# Antibody Fv design against an Aedes albopictus cystatin-like protein

The starting design is an antibody Fv that sits against strands and adjoining loops of a putative cystatin-like protein from Aedes albopictus. All structures and binding effects here are computed, and none has been tested experimentally.

Target sequence: MDGAPEPVRVGGVNPMENLETEHHDFIKAALEQSKTHAGRKYKIVRATQQVVAGSLHTFYIVFEDDETQQEYKITAWSRPWLQDKGEGLKLTFDKHEKK

Starting design: VH: QVQLVQSGAEVKKPGSSVKVSCKASGYNLSEELLHWVRQAPGQGLEWIGYIFSKFDDIEYNQKFKDKATITADESTNTAYMELSSLRSEDTAVYYCARQENFGMYWGQGTLVTVSS VL: DIQMTQSPSTLSASVGDRVTITCSASSSLNYLHWYQQKPGKAPKLLIYTNDKLASGVPARFSGSGSGTEFTLTISSLQPDDFATYYCHQNFYPPLTFGQGTKVEVK

The two are predicted to dock like this:
């Protein structure tokens, strides 16, 4: 069975690279909003996505310079049609307490 | 186990209001969008709106913006939808629904009947 | 608003038939889903994201299509499959459903 996705109507840009770049753009924007973590190097531990009135991404990250490997949870809600109104991306950034 | 359990059926007179509840268990209601959808007898599905408590964001289908008020109580993990100025055309089954990944988990539905 | 039109609105079929239902959207969609609904019950997800089978759904169900044209196929209709089927898009508010296709006993 052919499982390869087909490009719908976009040419010239690698869909896999666009998805990875978008994920990092969301995370960087959340860190900028936090102010204290702007520009820190991080690793994505896990991520989820929902398609719900736009896209909702959840990232769990750790900072590479943190020996405790504390997990942080980032939520990014992207509604691209609202970008011109400055409401195209809503973000949260929280310490994640594992149990 | 994720569940959405809705309040029981209601019979209402024209001009009155009704408040339907949707209690979530197995997840934190505030962390995900919760939708309301209606289905009139013998008819298709109509999206009413959503609430996303995490971002204090509520959006209504324009058709229902003067009819429905969606709220949530995070302390009881329960969403509500109030319908005002009821008319016979508001007779329908009302569903709450939670989106997980690309599919929805639906409550059992609440029949609201509006008759004299 | 993205409108979706299903065809046919009603379909009479017998057990064992191959059933095909189409959904046409007024604008291109990346995410089209199919739901099954039986009387008195909430809709149940069958196919998500055009062609992916939901957990627990029998393999006789399949989805295909992209852009504005989508198809749900039941390869060999079973007694449990007499129901109403809806296509759904959930990316652009207002979220919309097709008008439904009722599959009934011939």
């Amino acid at each position: 069975m052919d499982g390869a996705p087909e490009p719908v109507r976009v040419g010239g840009v690698n869909p896999m690279e666009n998805l990875e770049t978008e994920h990092h753009d969301f995370i960087k924007a959340a860190l900028e909003q936090s102010k204290t973590h702007a520009g820190r190097k991080y690793k994505i531990v896990r991520a989820t996505q929902q398609v719900v009135a736009g896209s909702l991404h959840t990232f769990y990250i750790v900072f590479e310079d943190d020996e405790t490997q504390q997990e942080y949870k980032i939520t990014a809600w992207s509604r691209p049609w609202l970008q011109d109104k400055g409401e195209g991306l809503k973000l949260t950034f929280d310490k994640h307490e594992k149990k | 186990q994720v569940q959405l359990v809705q309040s029981g059926a209601e019979v209402k007179k024209p001009g009155s209001s009704v408040k339907v509840s949707c209690k979530a268990s197995g997840y934190n209601l505030s962390e995900e969008l919760l939708h309301w959808v209606r289905q009139a007898p013998g008819q298709g599905l109509e999206w009413i709106g959503y609430i996303f408590s995490k971002f204090d964001d509520i959006e209504y289908n324009q058709k229902f913006k003067d009819k429905a008020t969606i709220t949530a109580d995070e302390s009881t993990n329960t969403a509500y939808m109030e319908l005002s100025s009821l008319r016979s055309e508001d007779t329908a089954v009302y569903y709450c629904a939670r989106q997980e990944n690309f599919g929805m988990y639906w409550g059992q539905g609440t029949l609201v009947t509006v008759s004299s | 608003d993205i409108q979706m039109t299903q065809s046919p609105s009603t379909l009479s079929a017998s057990v064992g038939d191959r059933v095909t239902i189409t959904c046409s959207a007024s604008s291109s969609l990346n995410y089209l889903h199919w739901y099954q609904q039986k009387p008195g019950k909430a809709p149940k997800l069958l196919i998500y994201t055009n062609d992916k089978l939901a957990s627990g759904v029998p393999a006789r169900f399949s989805g295909s299509g992209s852009g504005t044209e989508f198809t749900l196929t039941i390869s060999s209709l079973q007694p449990d499959d007499f129901a109403t089927y809806y296509c759904h898009q959930n990316f652009y508010p207002p979220l919309t459903f097709g008008q439904g296709t009722k599959v009934e006993v011939k």

Numbering is sequential along each chain. Antibody residues are marked heavy or light, and unmarked residues belong to the target.

CDR-H2 covers the strand surface around W77, which heavy Y50, F52 and F55 all touch. At its edges, heavy D57 forms salt bridges with R79 and K90, and heavy E31 of CDR-H1 pairs with K73. CDR-L3 meets the stretch from V51 to G54, along with W81, while light Y31 of CDR-L1 rests against V51. Each variant is built on the template, the best design so far.

1. Judged against the template, the heavy E31D + heavy K54L variant's predicted hold on the target is neither firmer nor looser. The shorter aspartate loses the salt bridge to K73. Leucine keeps the lysine's contacts with T75 and T92 while removing a positive charge near K73, and the pose shifts. A loss and a gain may cancel, and the template stays.

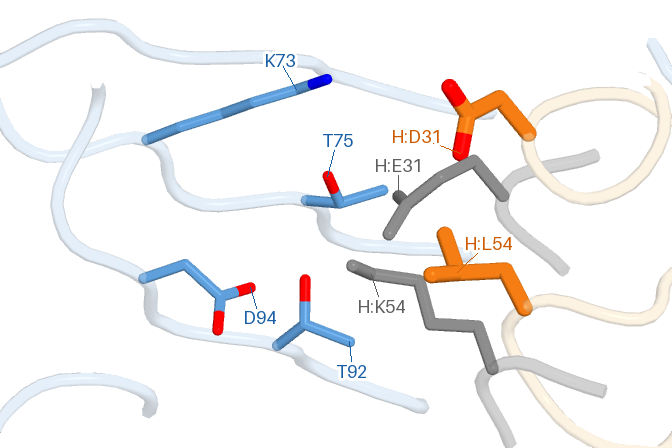
Heavy K54L and heavy E31D near K73, T75 and T92, with old side chains gray, new ones orange and target residues blue. The close-ups each come from a single predicted structure, whose polar contacts are dashed; the description keeps to bonds found in a majority of the models.

2. Relative to the template, heavy D57Y + heavy E59R + heavy N101H is predicted to bind far worse. The model cannot place this variant reliably, so its contacts are unknown. Removing the acid that pairs with R79 and K90 while adding an arginine near R79 plausibly spoils the charge match. Heavy N101, in CDR-H3, only grazes Q49 to V51 in the template.

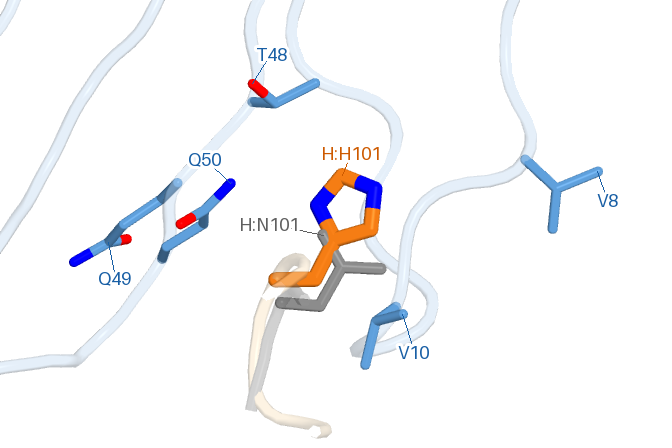
Heavy N101H near V8, V10, Q49 and Q50.

3. Heavy F55Y + light P93V is expected to weaken the complex. Tyrosine gains a hydrogen bond to T75 and reaches L56, but gives up packing against T75 and L91. Valine keeps the proline's contacts with A53 and W81. Elsewhere, heavy L33 leaves W77 and heavy E59 gains a salt bridge to R79. The polar gains apparently do not repay the lost packing.

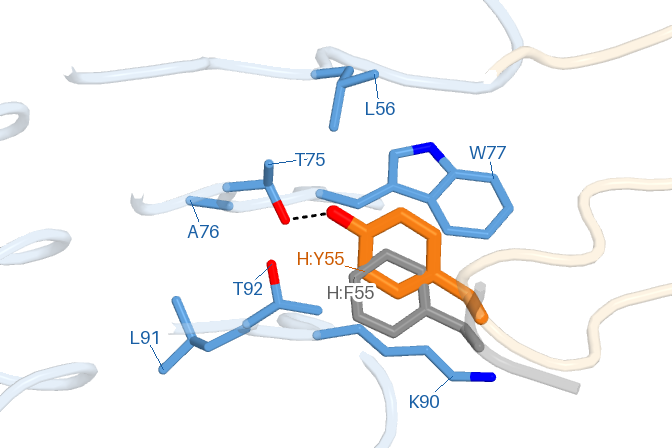
Heavy F55Y among L56, T75, W77, K90, L91 and T92.

4. Predicted binding after heavy S30R + heavy K54L is improved. Heavy position 30 makes no steady contact before or after. Leucine again lies against T75 and T92 without a like charge beside K73, and this time heavy E31 is retained. Relief of repulsion is a likely explanation, though the arginine may contribute. This variant becomes the template.

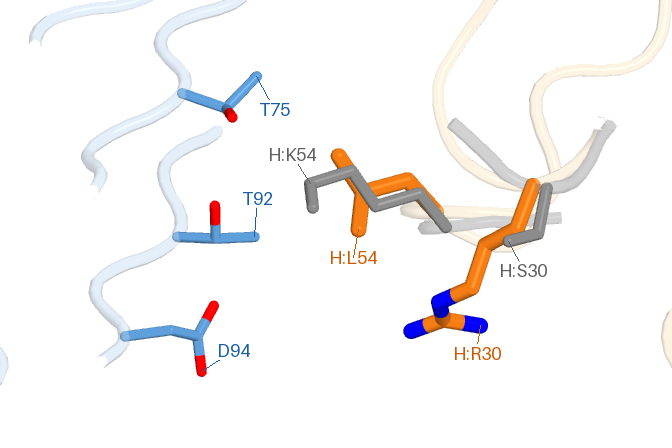
Heavy K54L and heavy S30R, shown with T75, T92 and D94.

5. Against the template, the heavy F52W + light P93K variant's modelled hold is far looser. No dependable pose emerges. Tryptophan may crowd the phenylalanine's place against L56 and W77, and lysine brings a charge to where proline meets the nonpolar A53 and W81.

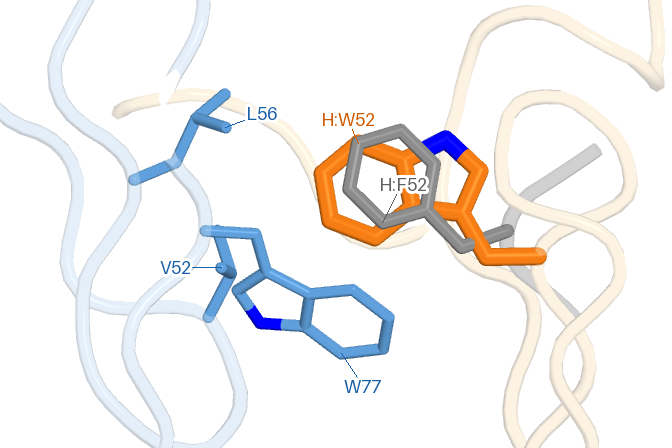
Heavy F52W near V52, L56 and W77.

6. Compared with the template, heavy F55Q + heavy D57S + light F91W is predicted to bind worse. Glutamine hydrogen-bonds to T75 and K90 but loses L91, and neighbouring heavy L54 leaves T75 and T92. Serine offers a hydrogen bond to R79 in place of the aspartate's salt bridges. Tryptophan keeps the old contacts and adds S55 and a backbone bond to A53, so the CDR-H2 losses seem the likelier cause.

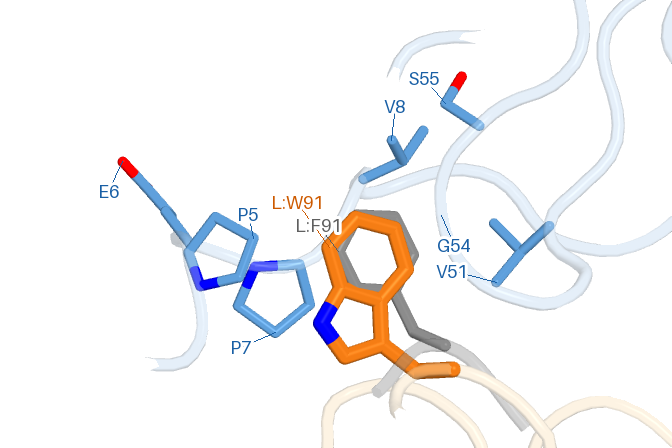
Light F91W near V51, G54, S55 and P5 to V8.

7. Heavy S53P + heavy F102L + light N90F is expected to strengthen the complex. Light position 90 trades hydrogen bonds with the V51 and A53 backbone for ring contact with V51 and V52, and the pose shifts. Covering these valines with a nonpolar side chain may explain the gain. Neither heavy position touches the target steadily, but both could affect loop shape. All three replacements enter the template.

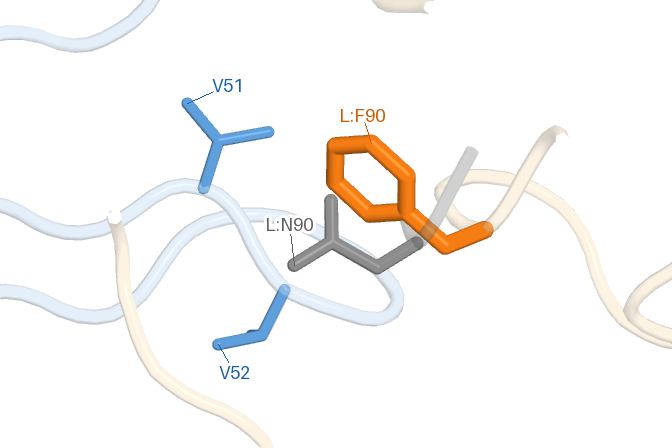
Light N90F beside V51 and V52.

8. Computed binding after light F90W + light P93V is reduced. With tryptophan, the bonds to the V51 and A53 backbone return, but the packing against V51 and V52 goes. Valine preserves the proline's contacts, while heavy N101 loses a backbone hydrogen bond to Q50. This fits a preference for nonpolar cover at light position 90, although light P93V may share the cost.

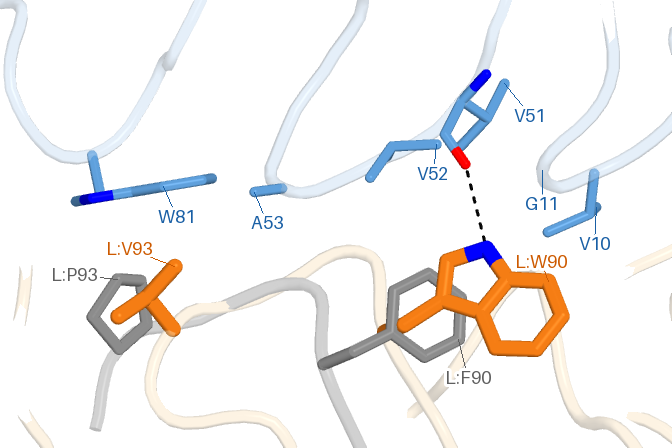
Light F90W and light P93V with V51, V52, A53 and W81.

9. Judged against the template, the heavy F52Y + heavy N101K + light F91I variant's predicted hold is much looser. Isoleucine keeps V51 but loses G54 and W81, including the backbone bond to G54. Lysine touches V13 and Q50 without the asparagine's hydrogen bonds to Q50 and V51. Tyrosine retains L56 and W77. The pose shifts, and the losses along Q50 to G54 probably matter most.

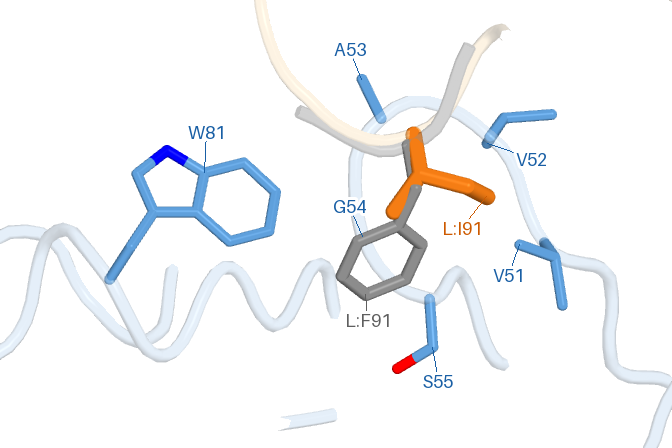
Light F91I beside V51 to S55 and W81.

10. Relative to the template, heavy Y50F + heavy L54Y + light Y31R is computed to bind far worse. Without its hydroxyl, heavy position 50 loses the hydrogen bond to R79. The new tyrosine bonds to T75, T92 and D94, and arginine still touches V51, but the pose shifts and light F91 leaves W81. The added bonds seem unable to offset these losses.

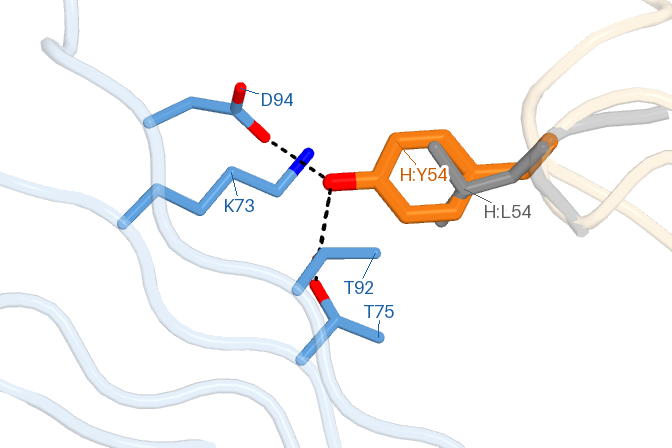
Heavy L54Y near K73, T75, T92 and D94.

11. Heavy F52L + light Y31D + light F91Y is expected to weaken the complex greatly. Leucine still meets L56 and W77. Aspartate hardly reaches V51, and the new tyrosine keeps G54 and W81 but loses V51. Heavy N101 also loses its bond to Q50. Uncovering the hydrophobic V51 is a plausible cause.

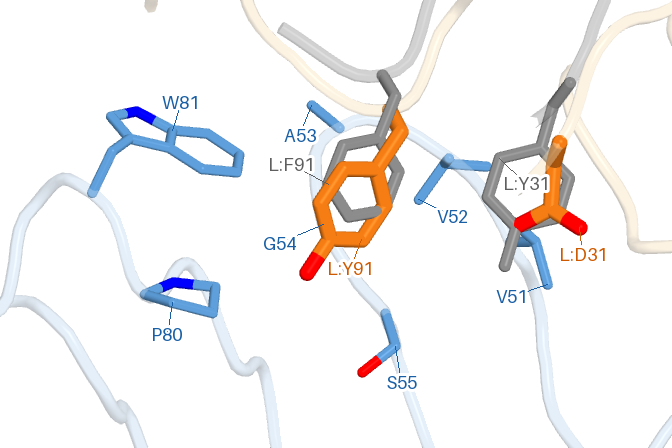
Light F91Y and light Y31D with V51, G54 and W81.

12. Predicted binding after light Y31N + light F91A + light P93S is reduced. Asparagine loses V51, alanine retains only a faint touch on W81, and serine keeps W81 but loses A53. Light Y92 also leaves W81, although heavy E59 gains a hydrogen bond to it. These smaller side chains probably cover too little nonpolar surface.

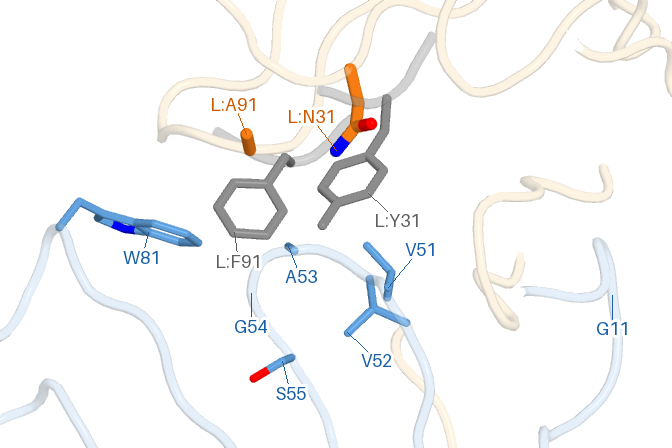
Light F91A and light Y31N with V51 to S55 and W81.

13. Against the template, the heavy D57Q + light Y31V variant's modelled hold is looser. Neutral glutamine lies against W77 and R79 but cannot form the salt bridges, which seems to outweigh removing a like charge near E87. Valine meets V10 instead of V51. In the shifted pose, light F91 reaches A4, while heavy Y50 and heavy N101 lose their respective bonds to R79 and Q50.

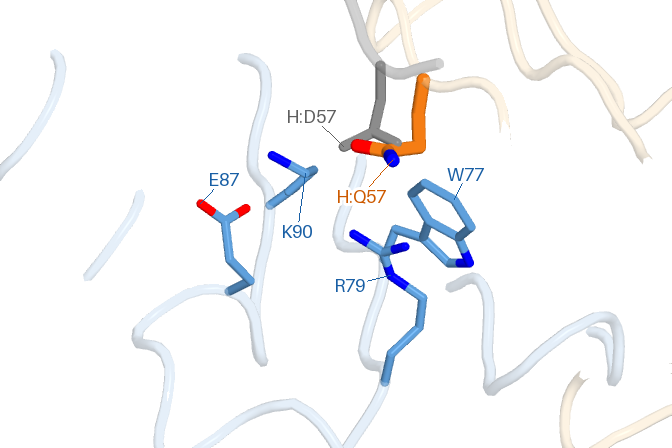
Heavy D57Q among W77, R79, E87 and K90.

14. Compared with the template, heavy Y50T + heavy D57E + light Y31Q is predicted to bind much worse. Glutamate preserves the salt bridges to R79 and K90. Threonine, however, loses A53, W77 and R79, glutamine only brushes V51, and heavy N101 loses its bond to Q50. The missing tyrosines are the likelier explanation.

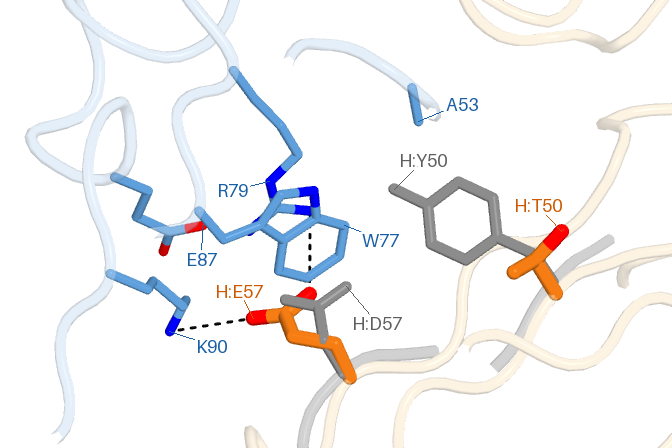
Heavy D57E and heavy Y50T with A53, W77, R79, E87 and K90.

15. Heavy E32H + heavy E100D is expected to strengthen the complex. Heavy position 32 has no steady contact in either form. Heavy position 100 moves from grazing R9 and Q50 to grazing Q50 to V52. Heavy L33 gains A53, light P93 loses it, and heavy N101 loses its bond to Q50. These contacts do not clearly explain the gain. This variant becomes the template.

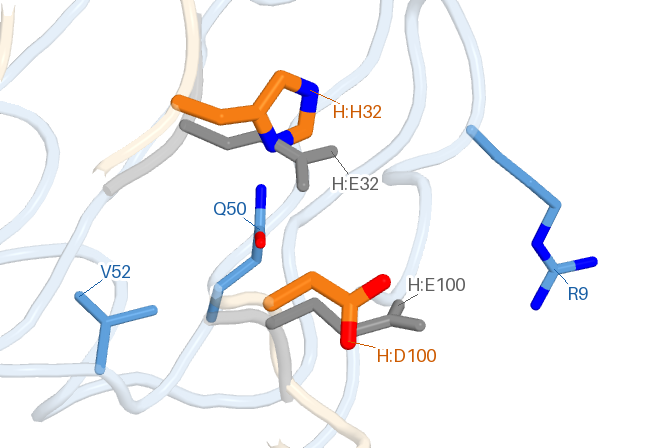
Heavy E100D and heavy E32H with R9, Q50 and V52.

16. Computed binding after heavy D100I + light Y31D is sharply reduced. Isoleucine settles against G11 and G12 instead of skimming Q50 to V52, and heavy N101 regains its bond to Q50. The new aspartate loses the tyrosine's contact with V51. As in variant 11, exchanging that ring for a charge may be costly.

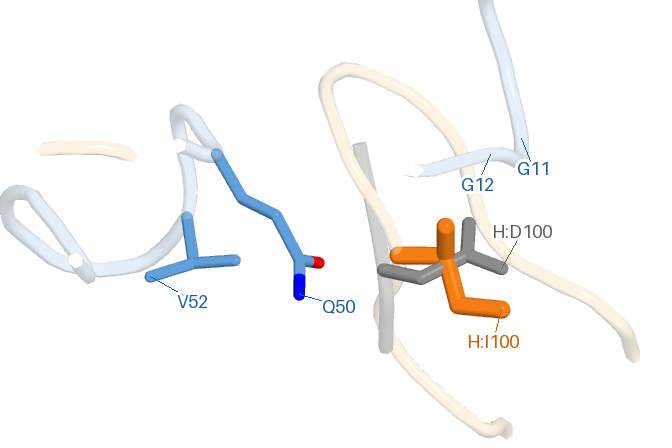
Heavy D100I near G11, G12, Q50 and V52.

17. Judged against the template, the light F90L + light F91Q variant's predicted hold is far looser. Leucine keeps V52 and makes a backbone bond to G54, while glutamine merely grazes W81, so neither covers V51. The pose shifts: heavy L102 reaches R9, heavy L33 loses A53, and heavy Q99 loses V52 and A53. Removing both rings appears to unseat this target loop.

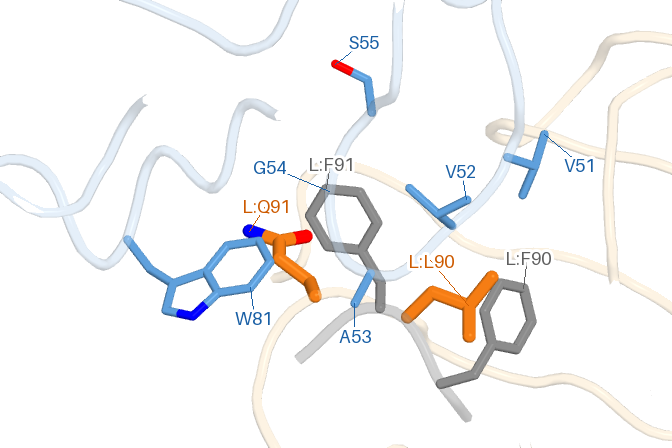
Light F91Q and light F90L beside V51 to S55 and W81.

The best design overall is variant 15, which carries heavy S30R + E32H + S53P + K54L + E100D + F102L and light N90F. Its interface is modelled with confidence, and it is predicted to bind far better than the starting design.

Final design: VH: QVQLVQSGAEVKKPGSSVKVSCKASGYNLREHLLHWVRQAPGQGLEWIGYIFPLFDDIEYNQKFKDKATITADESTNTAYMELSSLRSEDTAVYYCARQDNLGMYWGQGTLVTVSS VL: DIQMTQSPSTLSASVGDRVTITCSASSSLNYLHWYQQKPGKAPKLLIYTNDKLASGVPARFSGSGSGTEFTLTISSLQPDDFATYYCHQFFYPPLTFGQGTKVEVK

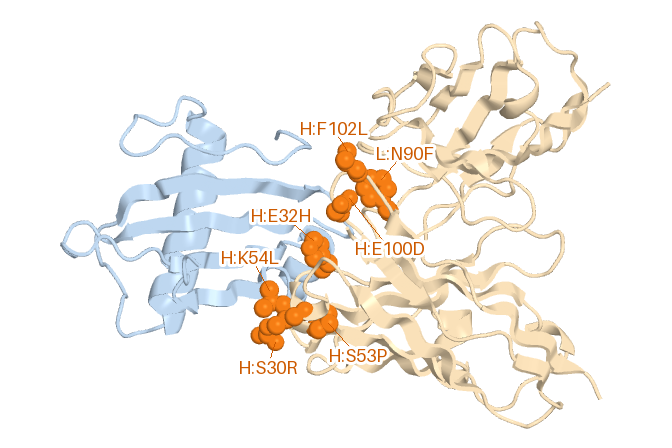
The final complex, with the target pale blue, the antibody pale orange and side chains that differ from the start as orange spheres.

## What the predictions favor

Every variant combines replacements, so preferences at single positions are inferences. The predictions favor aromatic cover over two nonpolar patches. Around W77, that means heavy F52, heavy F55 and heavy Y50, whose hydroxyl also bonds to R79. Around V51 to G54 and W81, it means light Y31, F90, F91 and Y92, supported by light P93 and heavy L33.

Polar residues suit the margins. The models favor acids at heavy 31, facing K73, and heavy 57, facing R79 and K90, with an uncharged leucine at heavy 54. Heavy Q99 and heavy N101 supply hydrogen bonds to the target backbone.

They disfavor removing those salt bridges, placing small or charged side chains against V51, and trading packing for extra hydrogen bonds. Ring shape also seems to matter: every variant that exchanges an interface phenylalanine for tyrosine or tryptophan is predicted to bind worse.